The target was a bacterial DUF1330 domain-containing protein.

Target sequence: MITLIESELQRFAAVEDDRPIVMLNLLRFRPDGGRARYDDYIAAVGPLLGRYGAELVYVGEGLPALSAEEGQAWDMVALVRYPSRKAFTDMVADPDYDEKAGHLREAALVEAVLQPTYAAA

Starting minibinder: HLSPEERLRAEIERRLYTSISVFETYMAYLRQRKENEFPPGASEEARAEAERELEETRERLFEAFKKEVLEDVERML

This is the structural model for those sequences.
């Protein structure tokens, strides 16, 4: 499933902490045009990222994994920095996200990980 | 201290710069991805087709991106 885990999102949002969050994206595209749909997702979500102060810090093409469990092969890796947990939760709760972007992300991907992290100083 | 109008203008500029940064970062990735498909010995025709495809993609994404940025700015006014 590509959608957010509701219970984990609730726990994430409940933490009262204003530190920046870096979201790790591990992405595997649908073979029937998933890469192009993800390109469209970026065009749709880019201004939303701007609205909430997020930055696309890194994006890279996945190479064959050197150590992984079966099925863990990723086509793209991206790091998106949000100024806070709240910035992320507000963005995905924005009606514009569901209307303009979220469906493109779901239609692009066979599998994904969205892993929040705190950056080291 | 900034006036309300100055704060609005500053916010619009911030969104423009941040959004453009997202677009340019992603386009650099797409260009690198295309270049990775063609080792140094690739034919001139293959490289020309890849460049054409990249340009078409850039134009399409830029128009979609521009549309969204303009709508976002209009909502702030």
């Amino acid at each position: 499933m590509i959608t957010l885990i509701e219970s984990e999102l609730q726990r994430f949002a409940a933490v009262e902490d204003d530190r920046p969050i870096v979201m790790l994206n591990l992405l595997r595209f649908r073979p029937d045009g998933g890469r192009a749909r993800y390109d469209d997702y970026i065009a749709a979500v880019g201004p939303l990222l701007g609205r909430y102060g997020a930055e696309l810090v890194y994006v890279g093409e996945g190479l064959p994994a050197l150590s992984a469990e079966e099925g863990q092969a990723w086509d793209m890796v991206a790091l998106v920095r949000y100024p806070s947990r709240k910035a992320f939760t507000d963005m995905v709760a924005d009606p514009d996200y569901d209307e303009k972007a979220g469906h493109l992300r779901e239609a692009a991907l066979v599998e994904a990980v969205l892993q929040p992290t705190y950056a080291a100083a | 201290h900034l006036s309300p109008e100055e704060r609005l203008r500053a916010e619009i500029e911030r969104r423009l710069y941040t959004s453009i940064s997202v677009f340019e970062t992603y386009m650099a990735y797409l260009r690198q991805r295309k270049e990775n498909e063609f080792p140094p010995g690739a034919s001139e025709e293959a490289r020309a087709e890849a460049e054409r495809e990249l340009e078409e993609t850039r134009e399409r994404l830029f128009e979609a991106f521009k549309k969204e940025v303009l709508e976002d700015v209009e909502r702030m006014l």

All structures and outcomes here were predicted by computation, and none was measured in an experiment.

## Design 1: R15Y

The binder's R15, on helix 1, lay against the target's R51, placing two positive charges close together. R15Y came out ahead of the start in the prediction and became the incumbent. The tyrosine rested on target P47, G50 and R51, probably relieving repulsion while covering more surface.

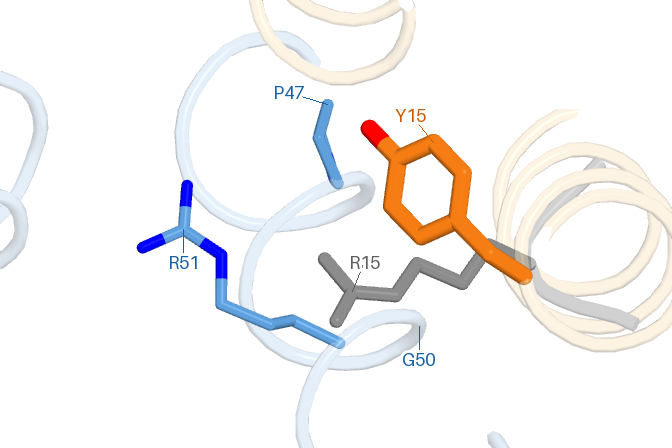
R15Y beside target P47, G50 and R51, with the old side chain gray, the new one orange and target residues blue. In every panel, a dashed line is a polar contact in that particular model; the discussion ignores those that don't recur across predictions.

## Design 2: Y15D

Y15D replaced the ring covering target P47, G50 and R51 with a short acid. The prediction put it behind the incumbent. Aspartate only grazed those residues, suggesting that covering this patch mattered more than offering R51 an opposite charge.

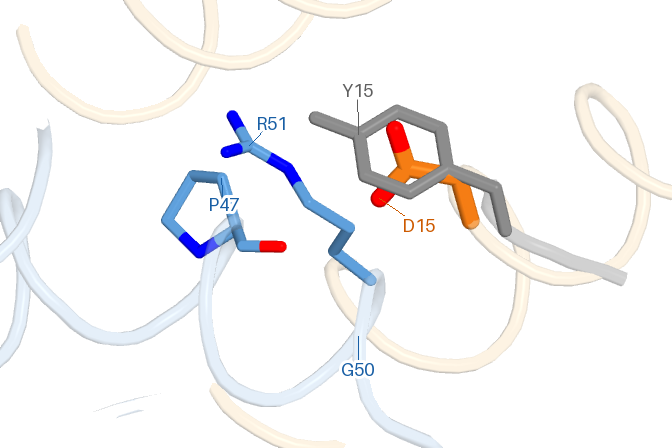
Y15D with target P47, G50 and R51.

## Design 3: L61K/F65R

On helix 2, L61K/F65R changed a leucine touching target D39 and A43 and a phenylalanine touching P47. This design came out far behind. K61 formed a salt bridge with target D40, while R65 left P47 and hydrogen-bonded to the A43 backbone. The polar contacts apparently could not replace hydrophobic packing, though either mutation could have been responsible.

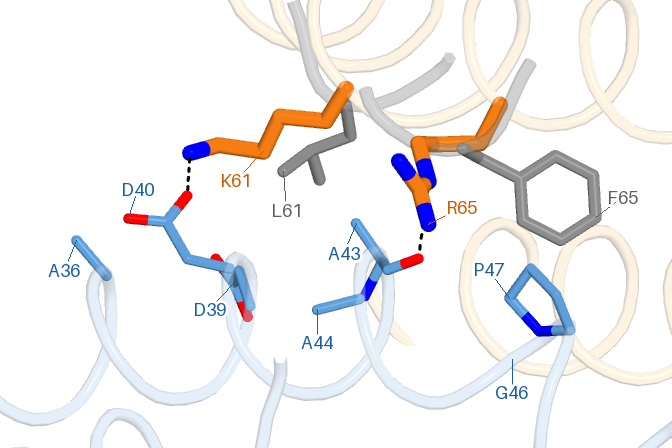
L61K/F65R with target D39, D40, A43 and P47.

## Design 4: F65L/D72K

F65L/D72K altered the ring over target P47 and an aspartate paired with target R51. In the prediction, it fell far behind the incumbent. L65 still reached P47, but K72 put a positive charge against R51. Turning attraction into repulsion was a plausible cost, inseparable here from the loss of the ring.

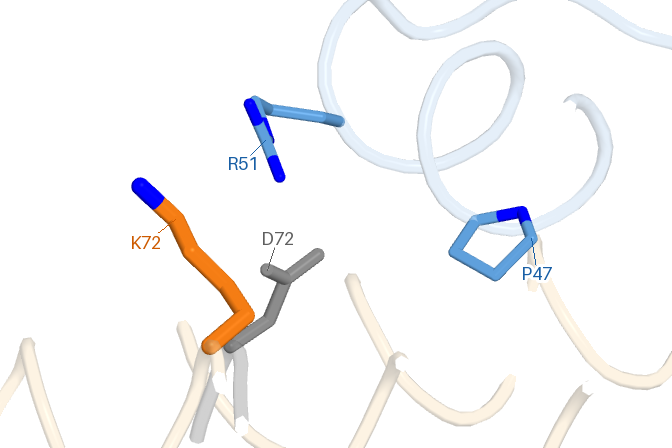
D72K with target P47 and R51.

## Design 5: Y26R

Binder Y26, on helix 1, hydrogen-bonded to target D39 and nestled against I42, L56 and M76. Y26R came out far behind. The arginine could not be placed reliably, so its contacts were unknown, but a charged group probably suited this largely hydrophobic site poorly.

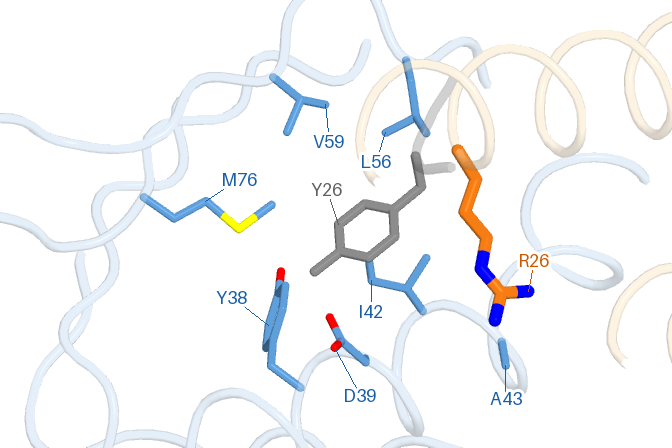
Y26R with target D39, I42, L56 and M76.

## Design 6: V22F/L61Q

V22F/L61Q changed a helix 1 valine against target L49 and L56, along with the leucine against D39 and A43. The pair landed far behind in the prediction. F22 kept the valine's partners and added target E55, whereas Q61 only brushed A43, and binder R60 lost its salt bridge to target D40. Crowding at 22 or lost packing at 61 could have explained it.

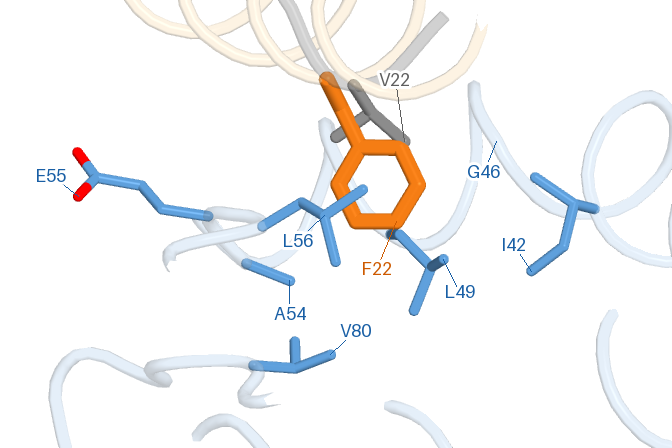
V22F with target L49, E55 and L56.

## Design 7: T18L/E68N

Binder T18, on helix 1, hydrogen-bonded to the target's G50 backbone, while E68, on helix 2, touched target P47 and formed a salt bridge with K100. T18L/E68N came out ahead, and both mutations joined Y15 in the incumbent. L18 lay against target G53 and E55, and N68 kept P47 while hydrogen-bonding to K100. Added packing may have helped, but neither mutation was tested alone.

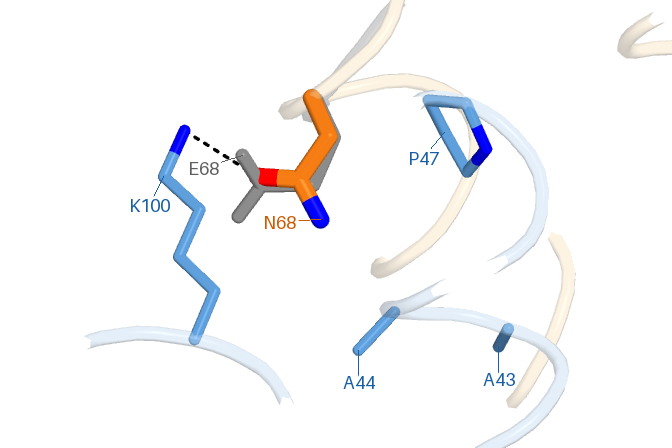
E68N with target A44, P47 and K100.

## Design 8: Y26H/N68T

Y26H/N68T replaced the tyrosine among target D39, I42, L56 and M76 and the asparagine bonded to K100. The result was behind the incumbent in the prediction. H26 no longer reached L56 or M76, and both positions lost their hydrogen bonds. Either smaller side chain may have been too short for its site.

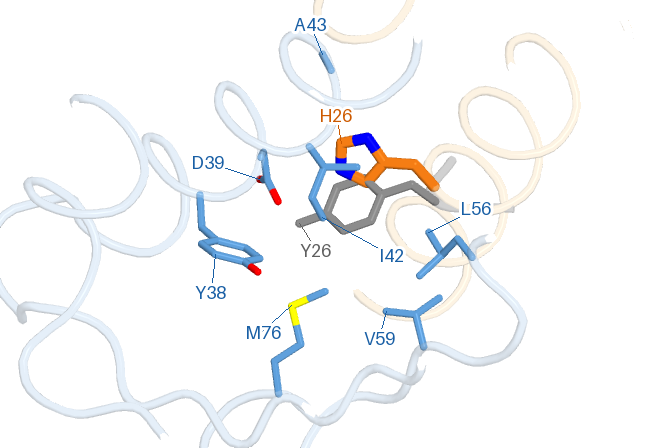
Y26H with target D39, I42, L56 and M76.

## Design 9: V69Y

V69Y enlarged a helix 2 valine that touched target P47. It came out far behind. The tyrosine still touched only P47, while contacts shifted on both helices, with binder L18 losing target E55 and binder L61 losing target D40. The extra bulk may have disturbed how the binder was seated.

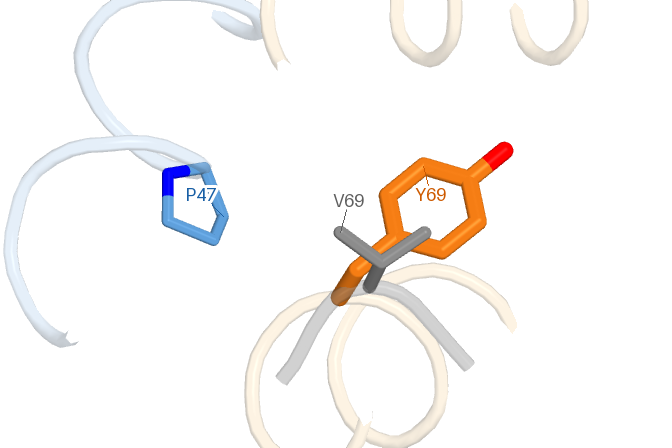
V69Y with target P47.

## Design 10: S19V/N68W

Binder S19, on helix 1, skimmed target G46, P47 and G50, and binder N68 met P47 and K100. The prediction placed S19V/N68W far behind. V19 pressed against P47, and W68 spread over target P47, L48, D96 and K100 without the hydrogen bond. Binder Y15 lost its contact with P47, hinting at crowding around the proline from one or both mutations.

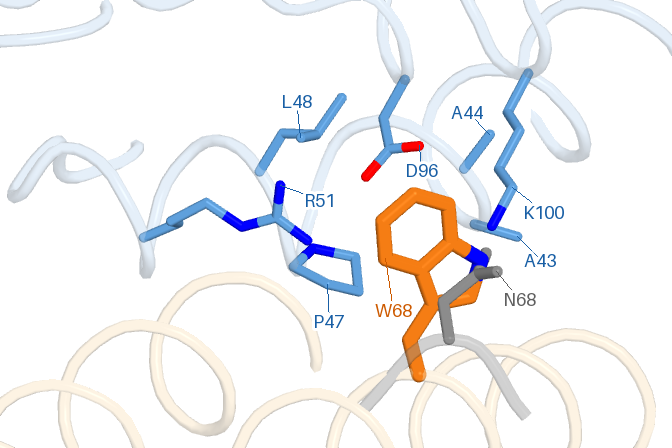
N68W with target P47, L48, D96 and K100.

## Design 11: L18F/F65W

L18F/F65W enlarged the leucine against target G53 and E55 and the phenylalanine against P47. This design came out behind the incumbent. F18 added target G50 and W65 stayed on P47, so the contacts did not explain the result.

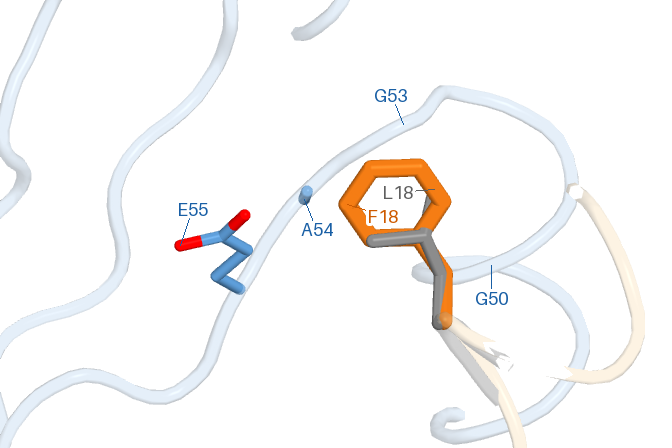
L18F with target G50, G53 and E55.

## Design 12: I20T/F38L

I20T/F38L changed a helix 1 residue and a loop residue, neither in sustained contact with the target. It came out about level and was not kept. The replacements also stayed off the target, which probably explained the indifference, although binder R33 regained a salt bridge with target D39.

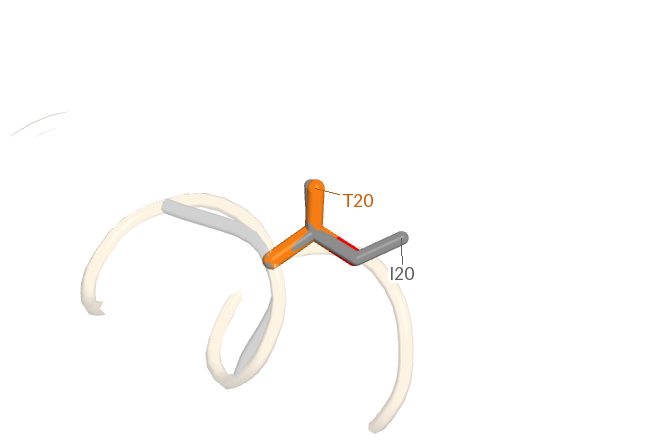
I20T, with no target residue near enough to be drawn.

## Design 13: F38L/A64I

F38L/A64I combined the same loop mutation with a change to a helix 2 alanine that scarcely reached target A43. It came out ahead in the prediction and became the incumbent. I64 covered target D40, A43 and A44, and binder N68 moved its hydrogen bond from target K100 to the A44 backbone. Filling space at 64 seemed the likelier cause, since L38 stayed off the target and had been part of a level design, but A64I was not tested alone.

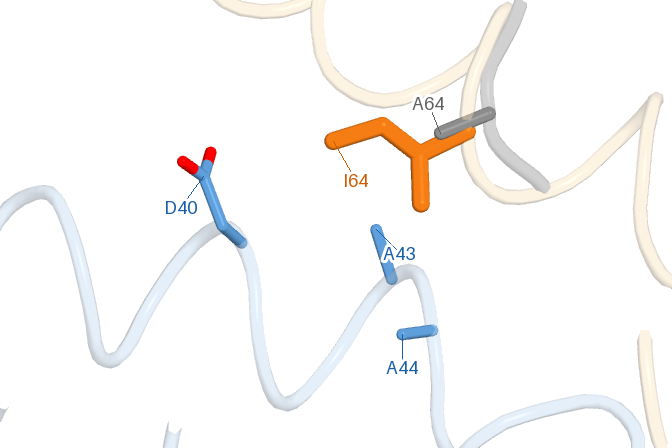
A64I with target D40, A43 and A44.

## Design 14: Y29L

Binder Y29, on helix 1, lay across target V59, G60, E61 and M76 and hydrogen-bonded to R35. Y29L finished roughly even with the incumbent, which stayed. Leucine kept the packing without the hydrogen bond, and binder R33 gained a salt bridge to target E61. Covering these strand residues seemed to matter more than the hydroxyl.

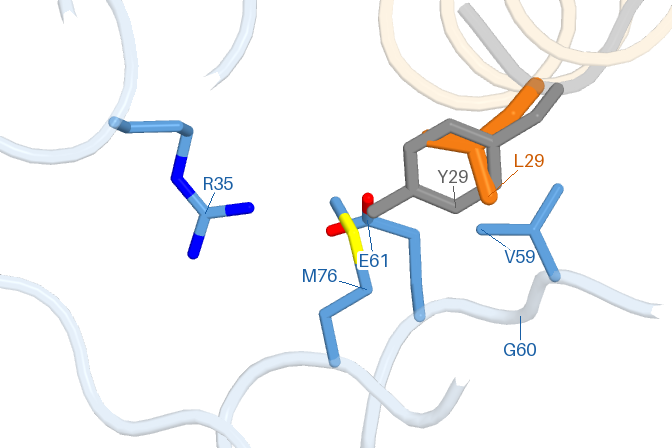
Y29L with target R35, V59, G60, E61 and M76.

## Design 15: L18N/V22I

L18N/V22I changed the leucine now touching target G50, G53 and E55 and the valine touching G46, L49 and L56. The prediction was essentially unchanged, and neither mutation was carried forward. N18 hydrogen-bonded to the G50 backbone, while I22 retained only L49. The new bond may have offset the reduced packing.

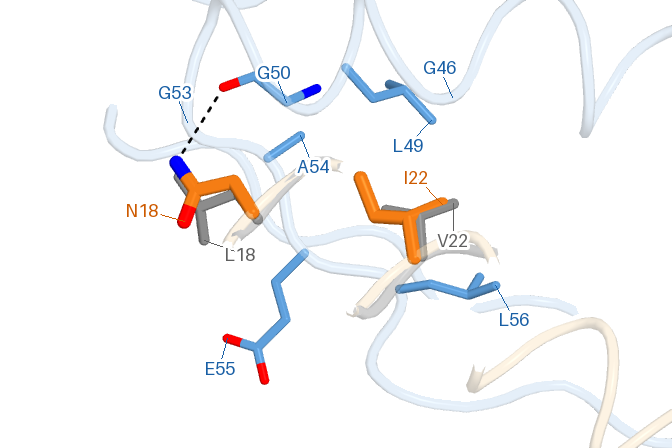
L18N/V22I with target L49, G50, G53, E55 and L56.

## Design 16: Y15F

Y15F removed the hydroxyl from the ring over target P47, G50 and R51. It came out about level, so tyrosine stayed. Phenylalanine held P47 and R51, suggesting that the ring did most of the work.

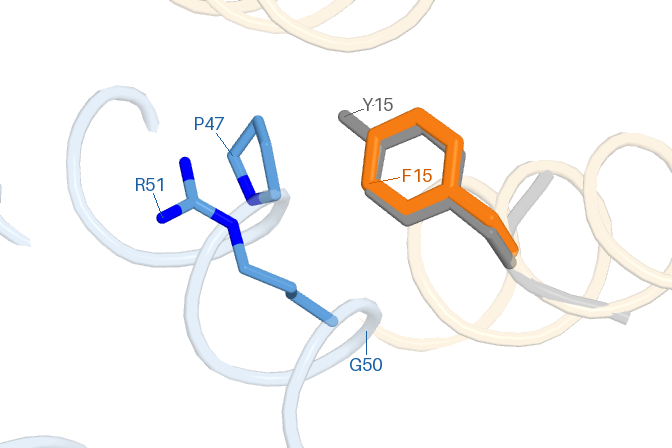
Y15F with target P47, G50 and R51.

## Design 17: L30Y/R33M

On helix 1, binder L30 touched target D39, while binder R33 formed a salt bridge with D39 and lay against target R35 and E61. L30Y/R33M drew level in the prediction and was set aside. Y30 still met D39, and M33 still met R35 and E61. Losing the salt bridge may have been balanced by removing a like charge near R35.

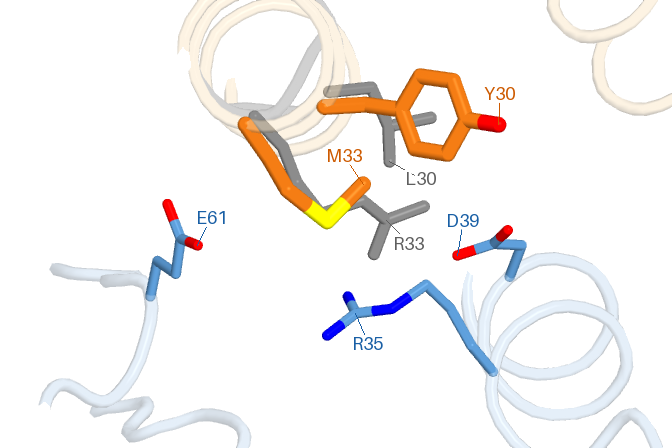
L30Y/R33M with target R35, D39 and E61.

## Design 18: N36H

N36H changed a residue late in helix 1 that made only glancing contact with target E61. It came out neither ahead nor behind, and the incumbent stood. Histidine found no lasting partner, consistent with a peripheral position.

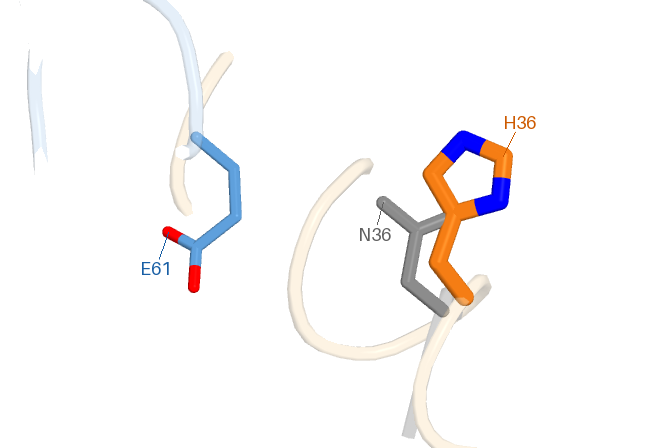
N36H with target E61.

## Design 19: L30A/N36S

L30A/N36S shortened the side chains next to target D39 and E61. The prediction left it about even with the incumbent, and it was not adopted. Neither new residue held a target contact, so the original contacts appeared dispensable.

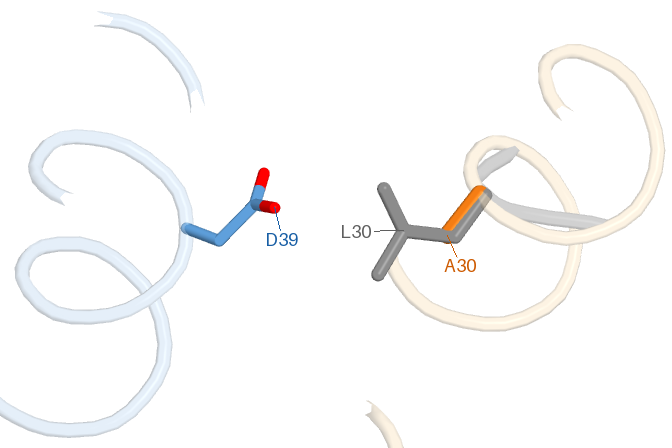
L30A with target D39.

## The best design

Design 13 was the final incumbent, carrying R15Y/T18L/F38L/A64I/E68N. It came out far ahead of the start in the prediction, with a confidently modelled interface.

Final sequence: HLSPEERLRAEIERYLYLSISVFETYMAYLRQRKENELPPGASEEARAEAERELEETRERLFEIFKKNVLEDVERML

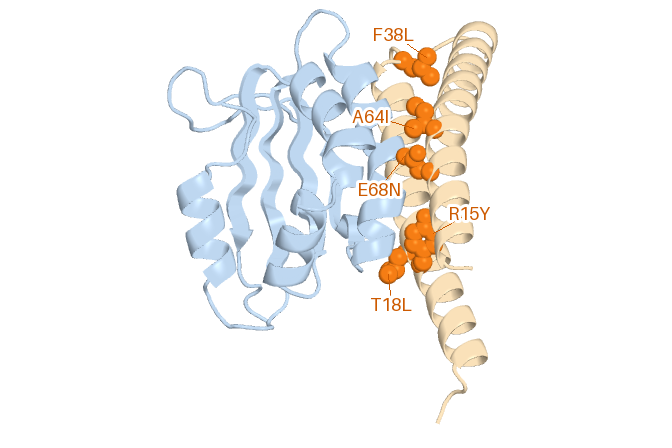
The final complex, with the target pale blue, the binder pale orange and side chains that differ from the start as orange spheres.

## What the predictions favored

On binder helix 1, the predictions favored an aromatic ring at 15, over target P47 and R51, and tyrosine at 26, bonding to target D39 while reaching I42, L56 and M76. Tyrosine or leucine served at 29 against the target's strands. The leading designs had leucine or asparagine at 18 and compact valine or isoleucine at 22. Positions 20, 30, 33, 36 and 38 tolerated the changes tried.

On helix 2, the favored arrangement was a hydrophobic face of L61, I64, F65 and V69 along the target helix from D39 to P47, with N68 bonding to its backbone. Binder R60, E71, D72 and R75 flanked this face, pairing with target D40, K100, R51 and D96, respectively. Most evidence for this helix came from double mutations, and of those charged residues only D72 was varied.

The clearest things to avoid were arginine or aspartate at 15, arginine at 26 and a bulky ring at 69. Less directly, the predictions disfavored polar replacements at 61 and 65, lysine at 72 facing target R51, and large aromatics at 22 or 68.